Fitting a minibinder to the strands and loops of a DUF1573 protein

How does a helix get a grip on a surface that is partly greasy, partly polar and charged in both directions? That is the problem posed by this site on a DUF1573 domain-containing protein from Sphingobacteriaceae. Its strands display valine, isoleucine and tyrosine, while the neighbouring loops offer threonines, backbone groups and charged side chains. Any polar group that a binder covers loses its water and needs a new partner in return.

The target sequence is: MKNIILIITFFTILSQQFPTLEFDKKIYDFKKIKPNTTVTATFKLTNKSNKVPLIIYSVSTTCGCTTAKAPKIIKPSQSDFIIIKFDSRGYNGLINKDIVVITNTKNEYDKLTIKGNVSN

The starting binder, 68 residues long, is: DQEEIELRSETFKKAEEVAQKLDAEGKLKEARFILYGTIREAKKQRGQEEIIRRLEELLKRIEEKLNQ

The binder meets the target with its first two helices. Each step makes one or two replacements in the current lead, the best design so far, and is compared with it. All structures and outcomes here are computed predictions, and real binding may differ.

1. Does the hydroxyl on the binder's Tyr36 matter? Tyr36→Phe, in the second helix, leaves predicted affinity about the same. Tyrosine only grazes the target's Thr62, while phenylalanine rests against it more fully. Neither the closer contact nor the missing hydroxyl seems to count for much, and the starting design remains the lead.

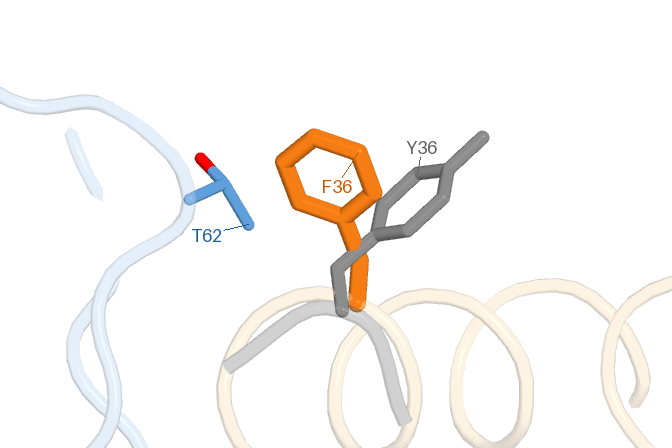
Tyr36→Phe beside the target's Thr62, with the old side chain in gray, the new one in orange and target residues in blue. The close-ups each come from a single predicted structure, whose polar contacts are dashed; the text goes by what most predictions agree on, which may be fewer bonds.

2. What happens with a more polar ring in the second helix? With Phe33→His, the design ranks about level with the lead. Phenylalanine lies across the target's Thr62, Asp98, Ile99 and Val100. Histidine keeps these contacts except for Ile99 and adds a hydrogen bond to the backbone of Ser60. The new bond may simply offset the loss of nonpolar surface, and the replacement is not kept.

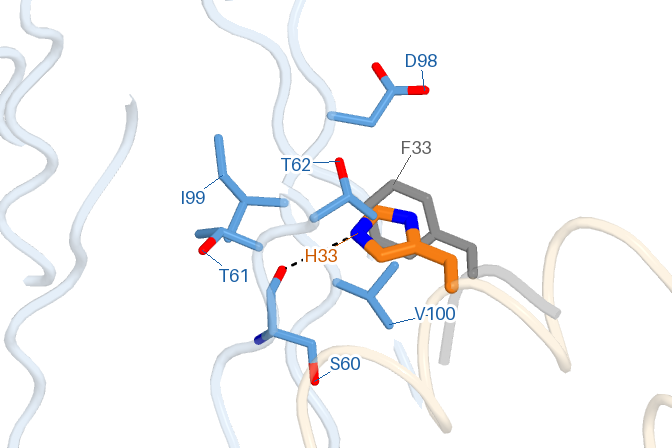
Phe33→His with the target's Ser60, Thr61, Thr62, Asp98, Ile99 and Val100.

3. What if position 11, in the first helix, has no side chain at all? Thr11→Gly is expected to enhance affinity. Threonine sits against the target's Tyr57, which glycine hardly reaches. Less contact does not explain a gain, especially as glycine usually destabilizes a helix, though the extra room might let the helix settle more comfortably. This design becomes the current lead.

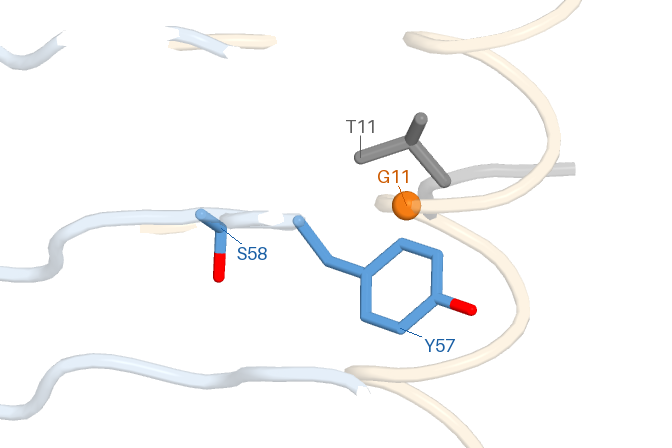
Thr11→Gly near the target's Tyr57 and Ser58.

4. Can a hydrocarbon side chain stand in for a lysine on the first helix? The Lys21→Leu variant is predicted to bind more weakly. Lys21 forms a salt bridge with the target's Glu108, and with leucine the binder can no longer be placed reliably. Leucine suits a helix but has nothing to offer a carboxylate, so the lost charge pair is the likely cause. Lys21 stays.

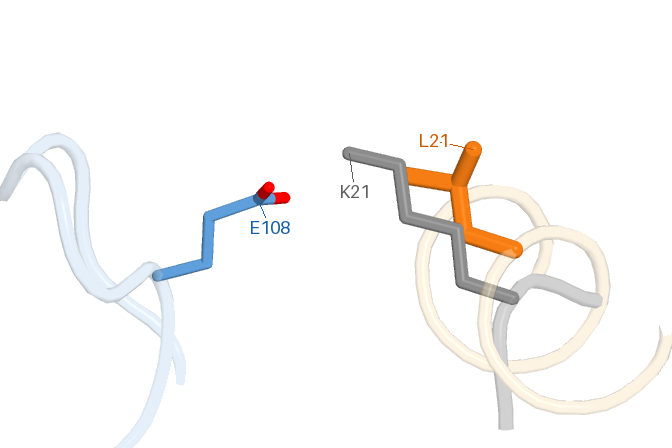
Lys21→Leu and the target's Glu108, modelled at the interface.

5. How much rides on the arginines at positions 8 and 40? Making Arg8→Gln and Arg40→Lys together has no clear effect on predicted affinity. In the first helix, glutamine removes a positive charge that sat close to the target's Lys72. In the second, Arg40 hydrogen-bonds to the side chain and backbone of the target's Thr61 and touches Cys63, whereas lysine just leans on Thr62 and Cys63. Relieved repulsion could be cancelling lost hydrogen bonds, or both effects could be small. Neither replacement is carried forward.

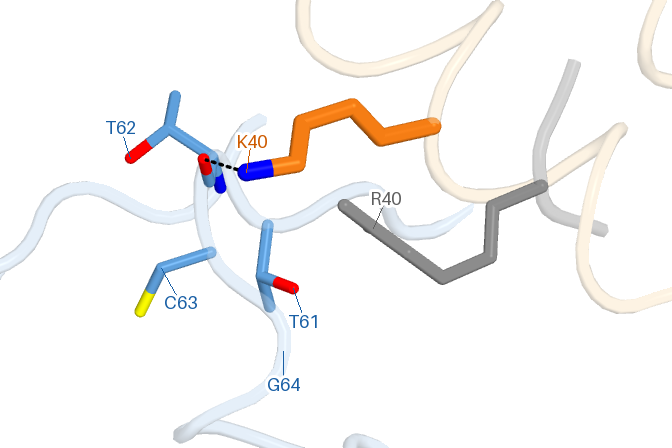
Arg40→Lys beside the target loop of Thr61, Thr62, Cys63 and Gly64.

6. Does position 33 need a ring? Phe33→Thr ranks better. In the current lead, phenylalanine contacts the target's Thr61, Thr62, Asp98 and Val100; threonine gives up Asp98, keeps the rest and adds Ser60. With both a methyl and a hydroxyl, this compact side chain plausibly suits a spot where a valine meets small polar residues, and it no longer holds a greasy ring against an aspartate. Thr33 joins Gly11 in the lead.

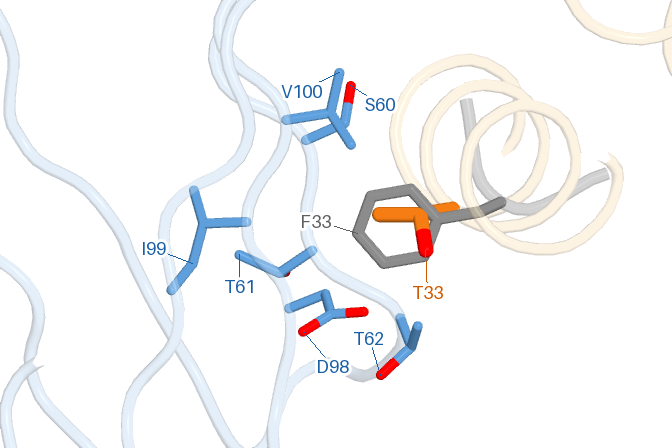
Phe33→Thr among the target's Ser60, Thr61, Thr62, Asp98, Ile99 and Val100.

7. What about the loop between the binder's first two helices? Lys27→Val is expected to reduce affinity sharply. The lysine merely brushes the target's Tyr109, yet the valine variant has no dependable binding position. So light a contact cannot account for the drop. Valine, which branches close to the backbone, may disturb the turn that arranges the helices. The lead keeps its lysine.

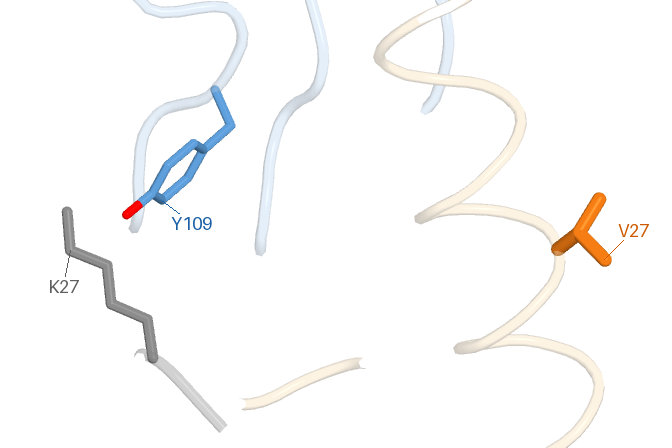
Lys27→Val near the target's Tyr109, with the variant laid onto the earlier design's pose.

8. Could the binder's Ile34 be polar? With Ile34→Gln, predicted binding is weaker. Both side chains reach from the second helix to the target's Val100 and Ile102, but glutamine brings an amide to hydrocarbons that cannot hydrogen-bond with it. The binder's neighbouring Thr33 also loses touch with Val100. This patch appears to prefer a nonpolar partner, and Ile34 is retained.

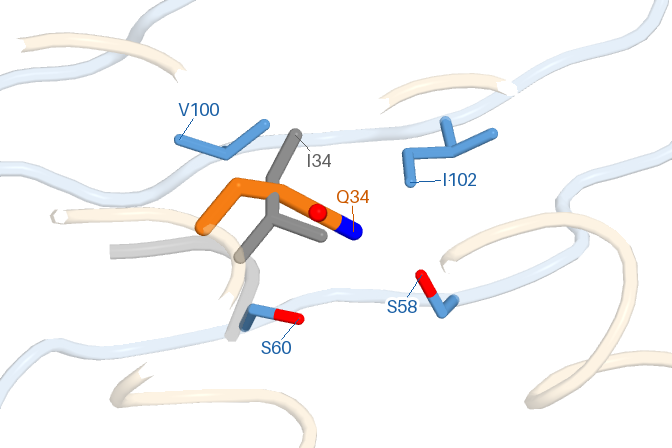
Ile34→Gln facing the target's Ser58, Ser60, Val100 and Ile102.

9. What does the loop valine do in company? Lys27→Val combined with Tyr36→Leu ranks far worse than the current lead. In the lead, Lys27 skims the target's Tyr109 and Tyr36 rests on Thr62; for the variant, the docking is too uncertain to assign contacts. Valine alone caused a large drop in step 7, so this says little about leucine except that it provides no rescue. Both are set aside.

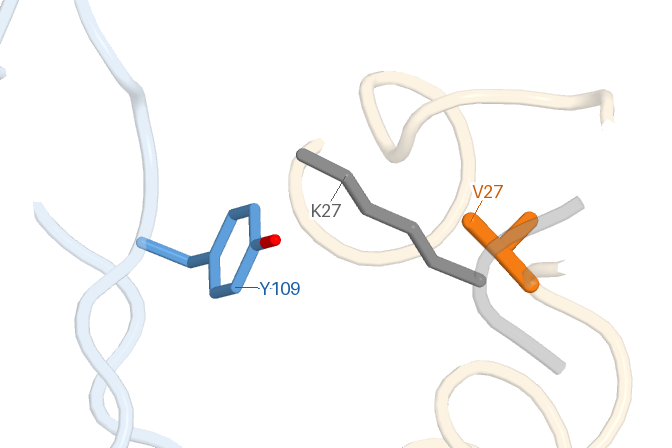
Lys27→Val by the target's Tyr109, shown with the variant superimposed on the earlier pose.

10. Is there a role for the early part of the first helix? Leu7→Tyr together with Arg8→Lys is predicted to bind more tightly. Leucine has no lasting contact with the target, but tyrosine hydrogen-bonds to the backbone of Ile56 and lies against Lys72, a natural job for a flat ring tipped with a hydroxyl. Position 8 makes no consistent contact before or after. The contacts point to tyrosine, although the paired change cannot settle the credit. Both replacements enter the lead.

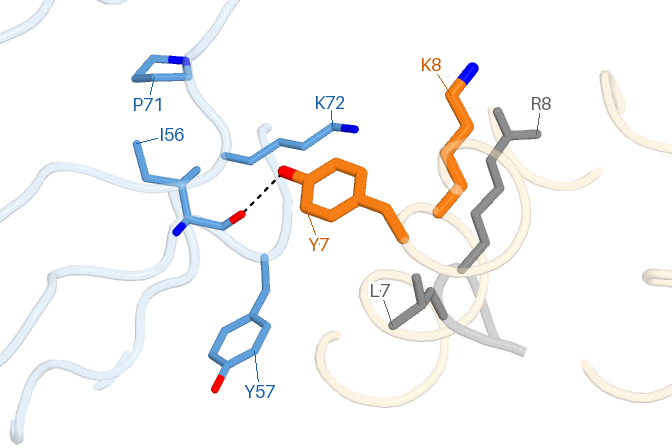
Leu7→Tyr and Arg8→Lys near the target's Ile56, Tyr57, Pro71 and Lys72.

11. How does an aromatic residue fare in the binder's loop? Lys27→Tyr ranks worse. Lysine's faint contact with the target's Tyr109 disappears, and the new ring finds no regular partner. The contacts explain little, but with valine and tyrosine both behind lysine, the loop may favor a flexible, charged residue. The lead is unchanged.

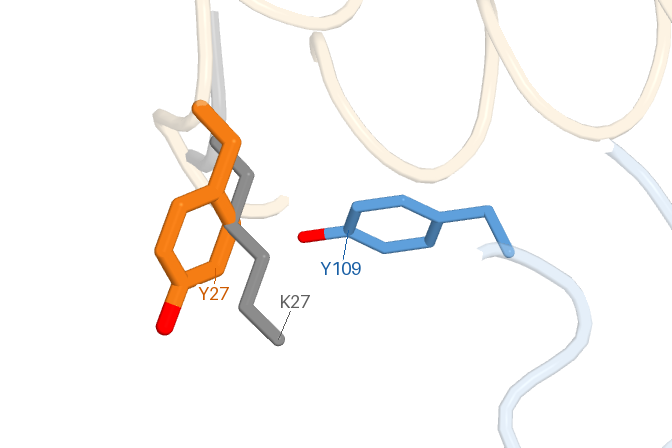
Lys27→Tyr near the target's Tyr109.

12. What does glycine do at position 14, a helical turn beyond Gly11? Lys14→Gly is expected to reduce affinity greatly. Lysine does double duty here, laying its hydrocarbon stem on the target's Tyr57 and Ile102 while its charged tip pairs with Glu108. Glycine can do neither and may also loosen the helix, which would explain why no convincing complex emerges. Lys14 is kept.

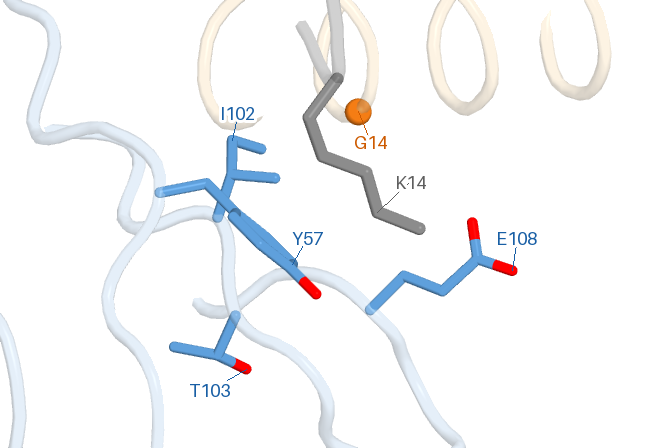
Lys14→Gly with the target's Tyr57, Ile102, Thr103 and Glu108.

13. Would an acid at position 7 suit the target's nearby Lys72? Tyr7→Glu is predicted to bind more weakly. Glutamate forms no stable contact, so the hydrogen bond to the Ile56 backbone and the ring's contact with Lys72 both vanish. The binder's Glu4 loses its own salt bridge to Lys72 as well. An opposite charge alone seems a poor substitute for a side chain that fits, and Tyr7 remains.

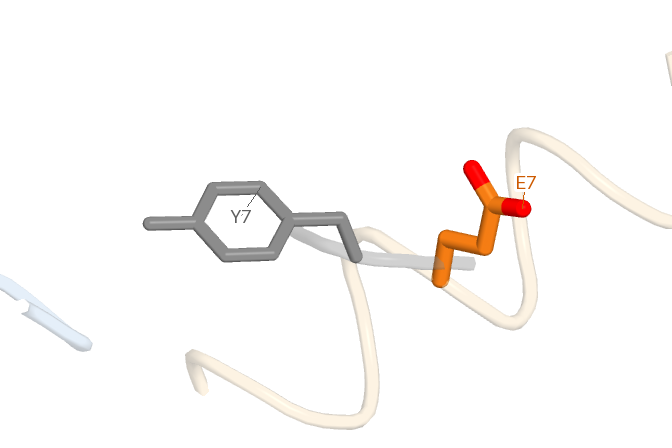
Tyr7→Glu, with the old binder laid onto the new pose and no target residue close enough to draw.

14. Can a residue that makes no steady contact with the target matter? Ser9→Ile, in the first helix, is expected to enhance affinity. Isoleucine engages the target no more than serine does, so the contacts offer no explanation. It might stabilize the helix or improve packing within the binder, but that is conjecture. The variant takes over as the current lead.

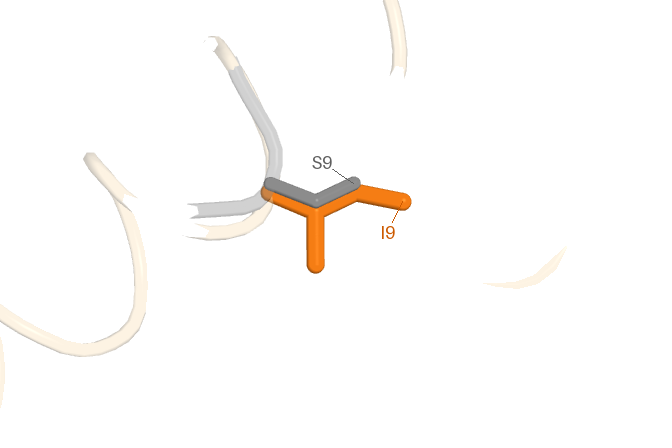
Ser9→Ile, with no target residue near enough to be shown.

15. What follows from changing a basic residue on each of the two helices? The pair Lys14→Glu and Arg40→Phe ranks far worse. Lys14 had been resting on the target's Tyr57 and pairing with Glu108, while Arg40 hydrogen-bonded to Thr61 and the Thr62 backbone and lay along Cys63 and Gly64. The variant's position on the target is unresolved. Glutamate would repel Glu108 and phenylalanine cannot supply those hydrogen bonds, so either could be responsible. Neither is adopted.

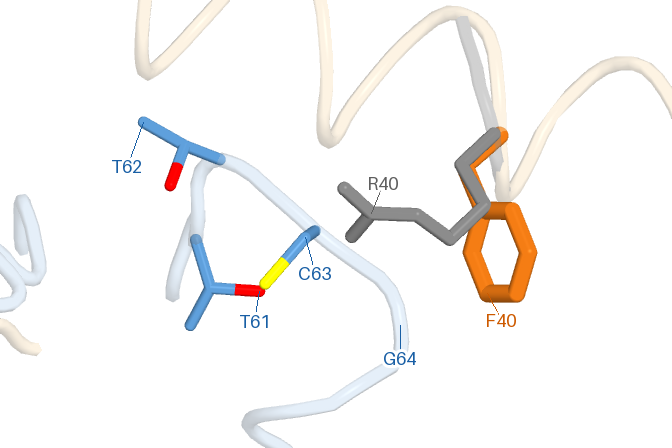
Arg40→Phe beside the target's Thr61, Thr62, Cys63 and Gly64, with the variant overlaid on the earlier pose.

16. How much room is there at position 15 of the first helix? Ala15→Leu is predicted to bind much more weakly. Alanine sits just within reach of the target's Ser58 and Ile102, and with leucine the prediction finds no trustworthy arrangement. The gap is probably too tight for a larger side chain, which would push against the target or the rest of the binder. Ala15 stays.

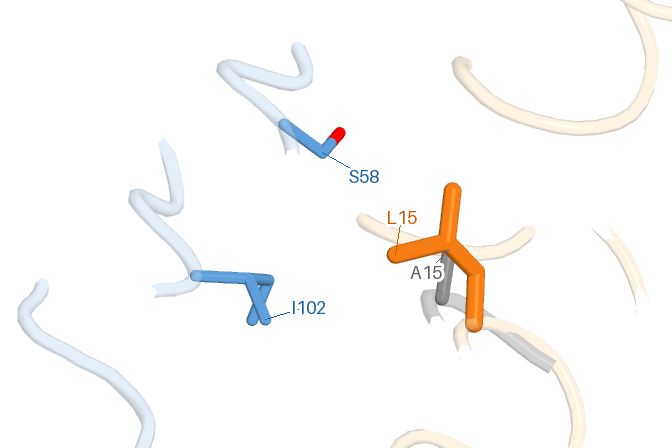
Ala15→Leu near the target's Ser58 and Ile102.

17. What if position 33 shrinks again? Thr33→Ala ranks far below the current lead. Threonine fits against the target's Thr61, Thr62 and Val100, while alanine makes only glancing contact with these and Ser60. On the other helix, the binder's Lys14 also loses its salt bridge to Glu108. Taken with steps 2 and 6, this suggests a best size: smaller than a ring, but large enough to fill the space. Thr33 is retained.

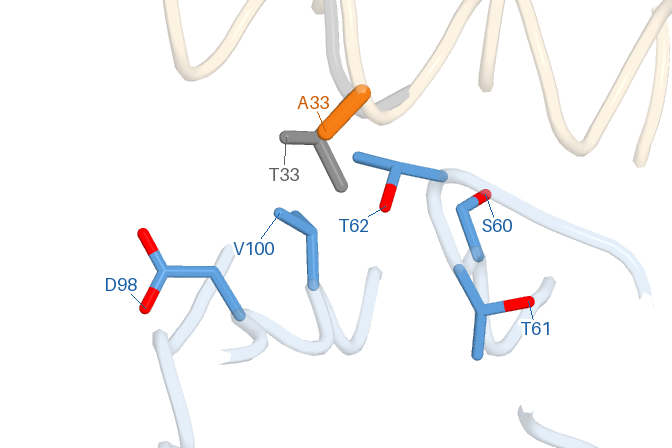
Thr33→Ala with the target's Ser60, Thr61, Thr62, Asp98 and Val100.

18. Are nonpolar contacts enough at positions 7 and 14? Tyr7→Leu with Lys14→Val is expected to reduce affinity. Leucine still touches the target's Lys72 and valine still touches Tyr57, but the hydrogen bond to Ile56 and the salt bridge to Glu108 are gone. The binder's Val18 also loses contact with Glu108. The missing polar interactions are a likely cause, though the cost cannot be divided between the replacements. The lead stands.

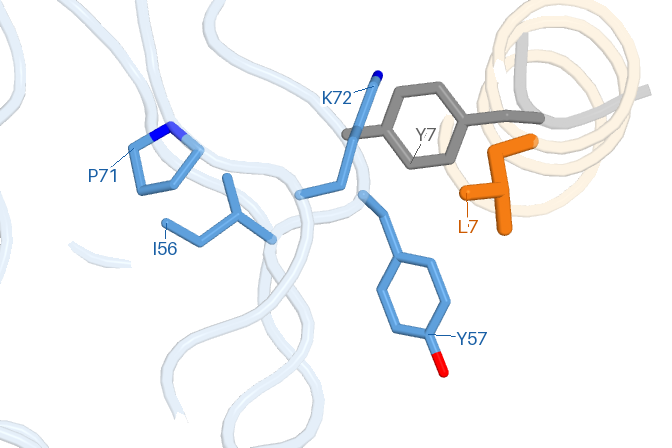
Tyr7→Leu near the target's Ile56, Tyr57, Pro71 and Lys72.

The best design overall is the one from step 14, carrying Leu7→Tyr, Arg8→Lys, Ser9→Ile, Thr11→Gly and Phe33→Thr. It ranks far better than the start, and its interface is predicted with confidence.

Its sequence is: DQEEIEYKIEGFKKAEEVAQKLDAEGKLKEARTILYGTIREAKKQRGQEEIIRRLEELLKRIEEKLNQ

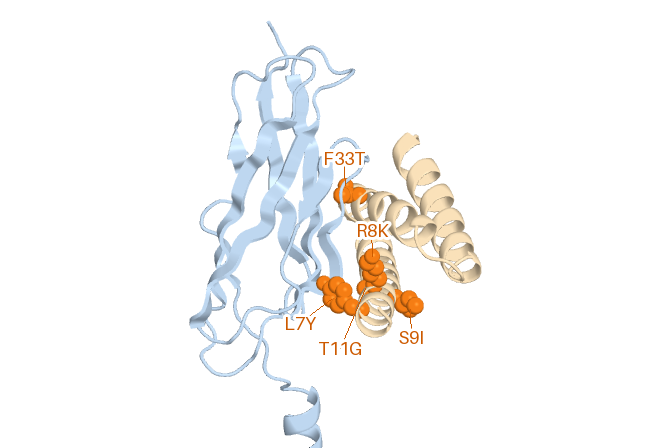
The final complex, with the target in pale blue, the binder in pale orange and side chains that differ from the start as orange spheres.

So what does this target want? Along the binder's first helix, the predictions favor Tyr7 to reach the target's Ile56 backbone and Lys72, with the acidic Glu4 pairing with that same lysine. They favor long, positive side chains at 14 and 21 for the target's Glu108, and little bulk at 11 and 15. The binder's Val18 covers Ile102 and Glu108, while its Leu22 and Glu30 meet Tyr109, though no step tests these. Ile9 is favored for reasons the interface does not reveal.

On the second helix, the predictions favor a compact threonine at 33 and a nonpolar isoleucine at 34, over the target's Val100 and Ile102. The target's Thr61 loop takes hydrogen bonds from the binder's Gly37 backbone and Arg40, although lysine at 40 is tolerated in one paired replacement, and either tyrosine or phenylalanine serves at 36. The predictions warn against removing the positive charges facing Glu108, putting an acid at 7, crowding 15, trimming 33 to alanine, making 34 polar, or exchanging the loop's Lys27 for valine or tyrosine.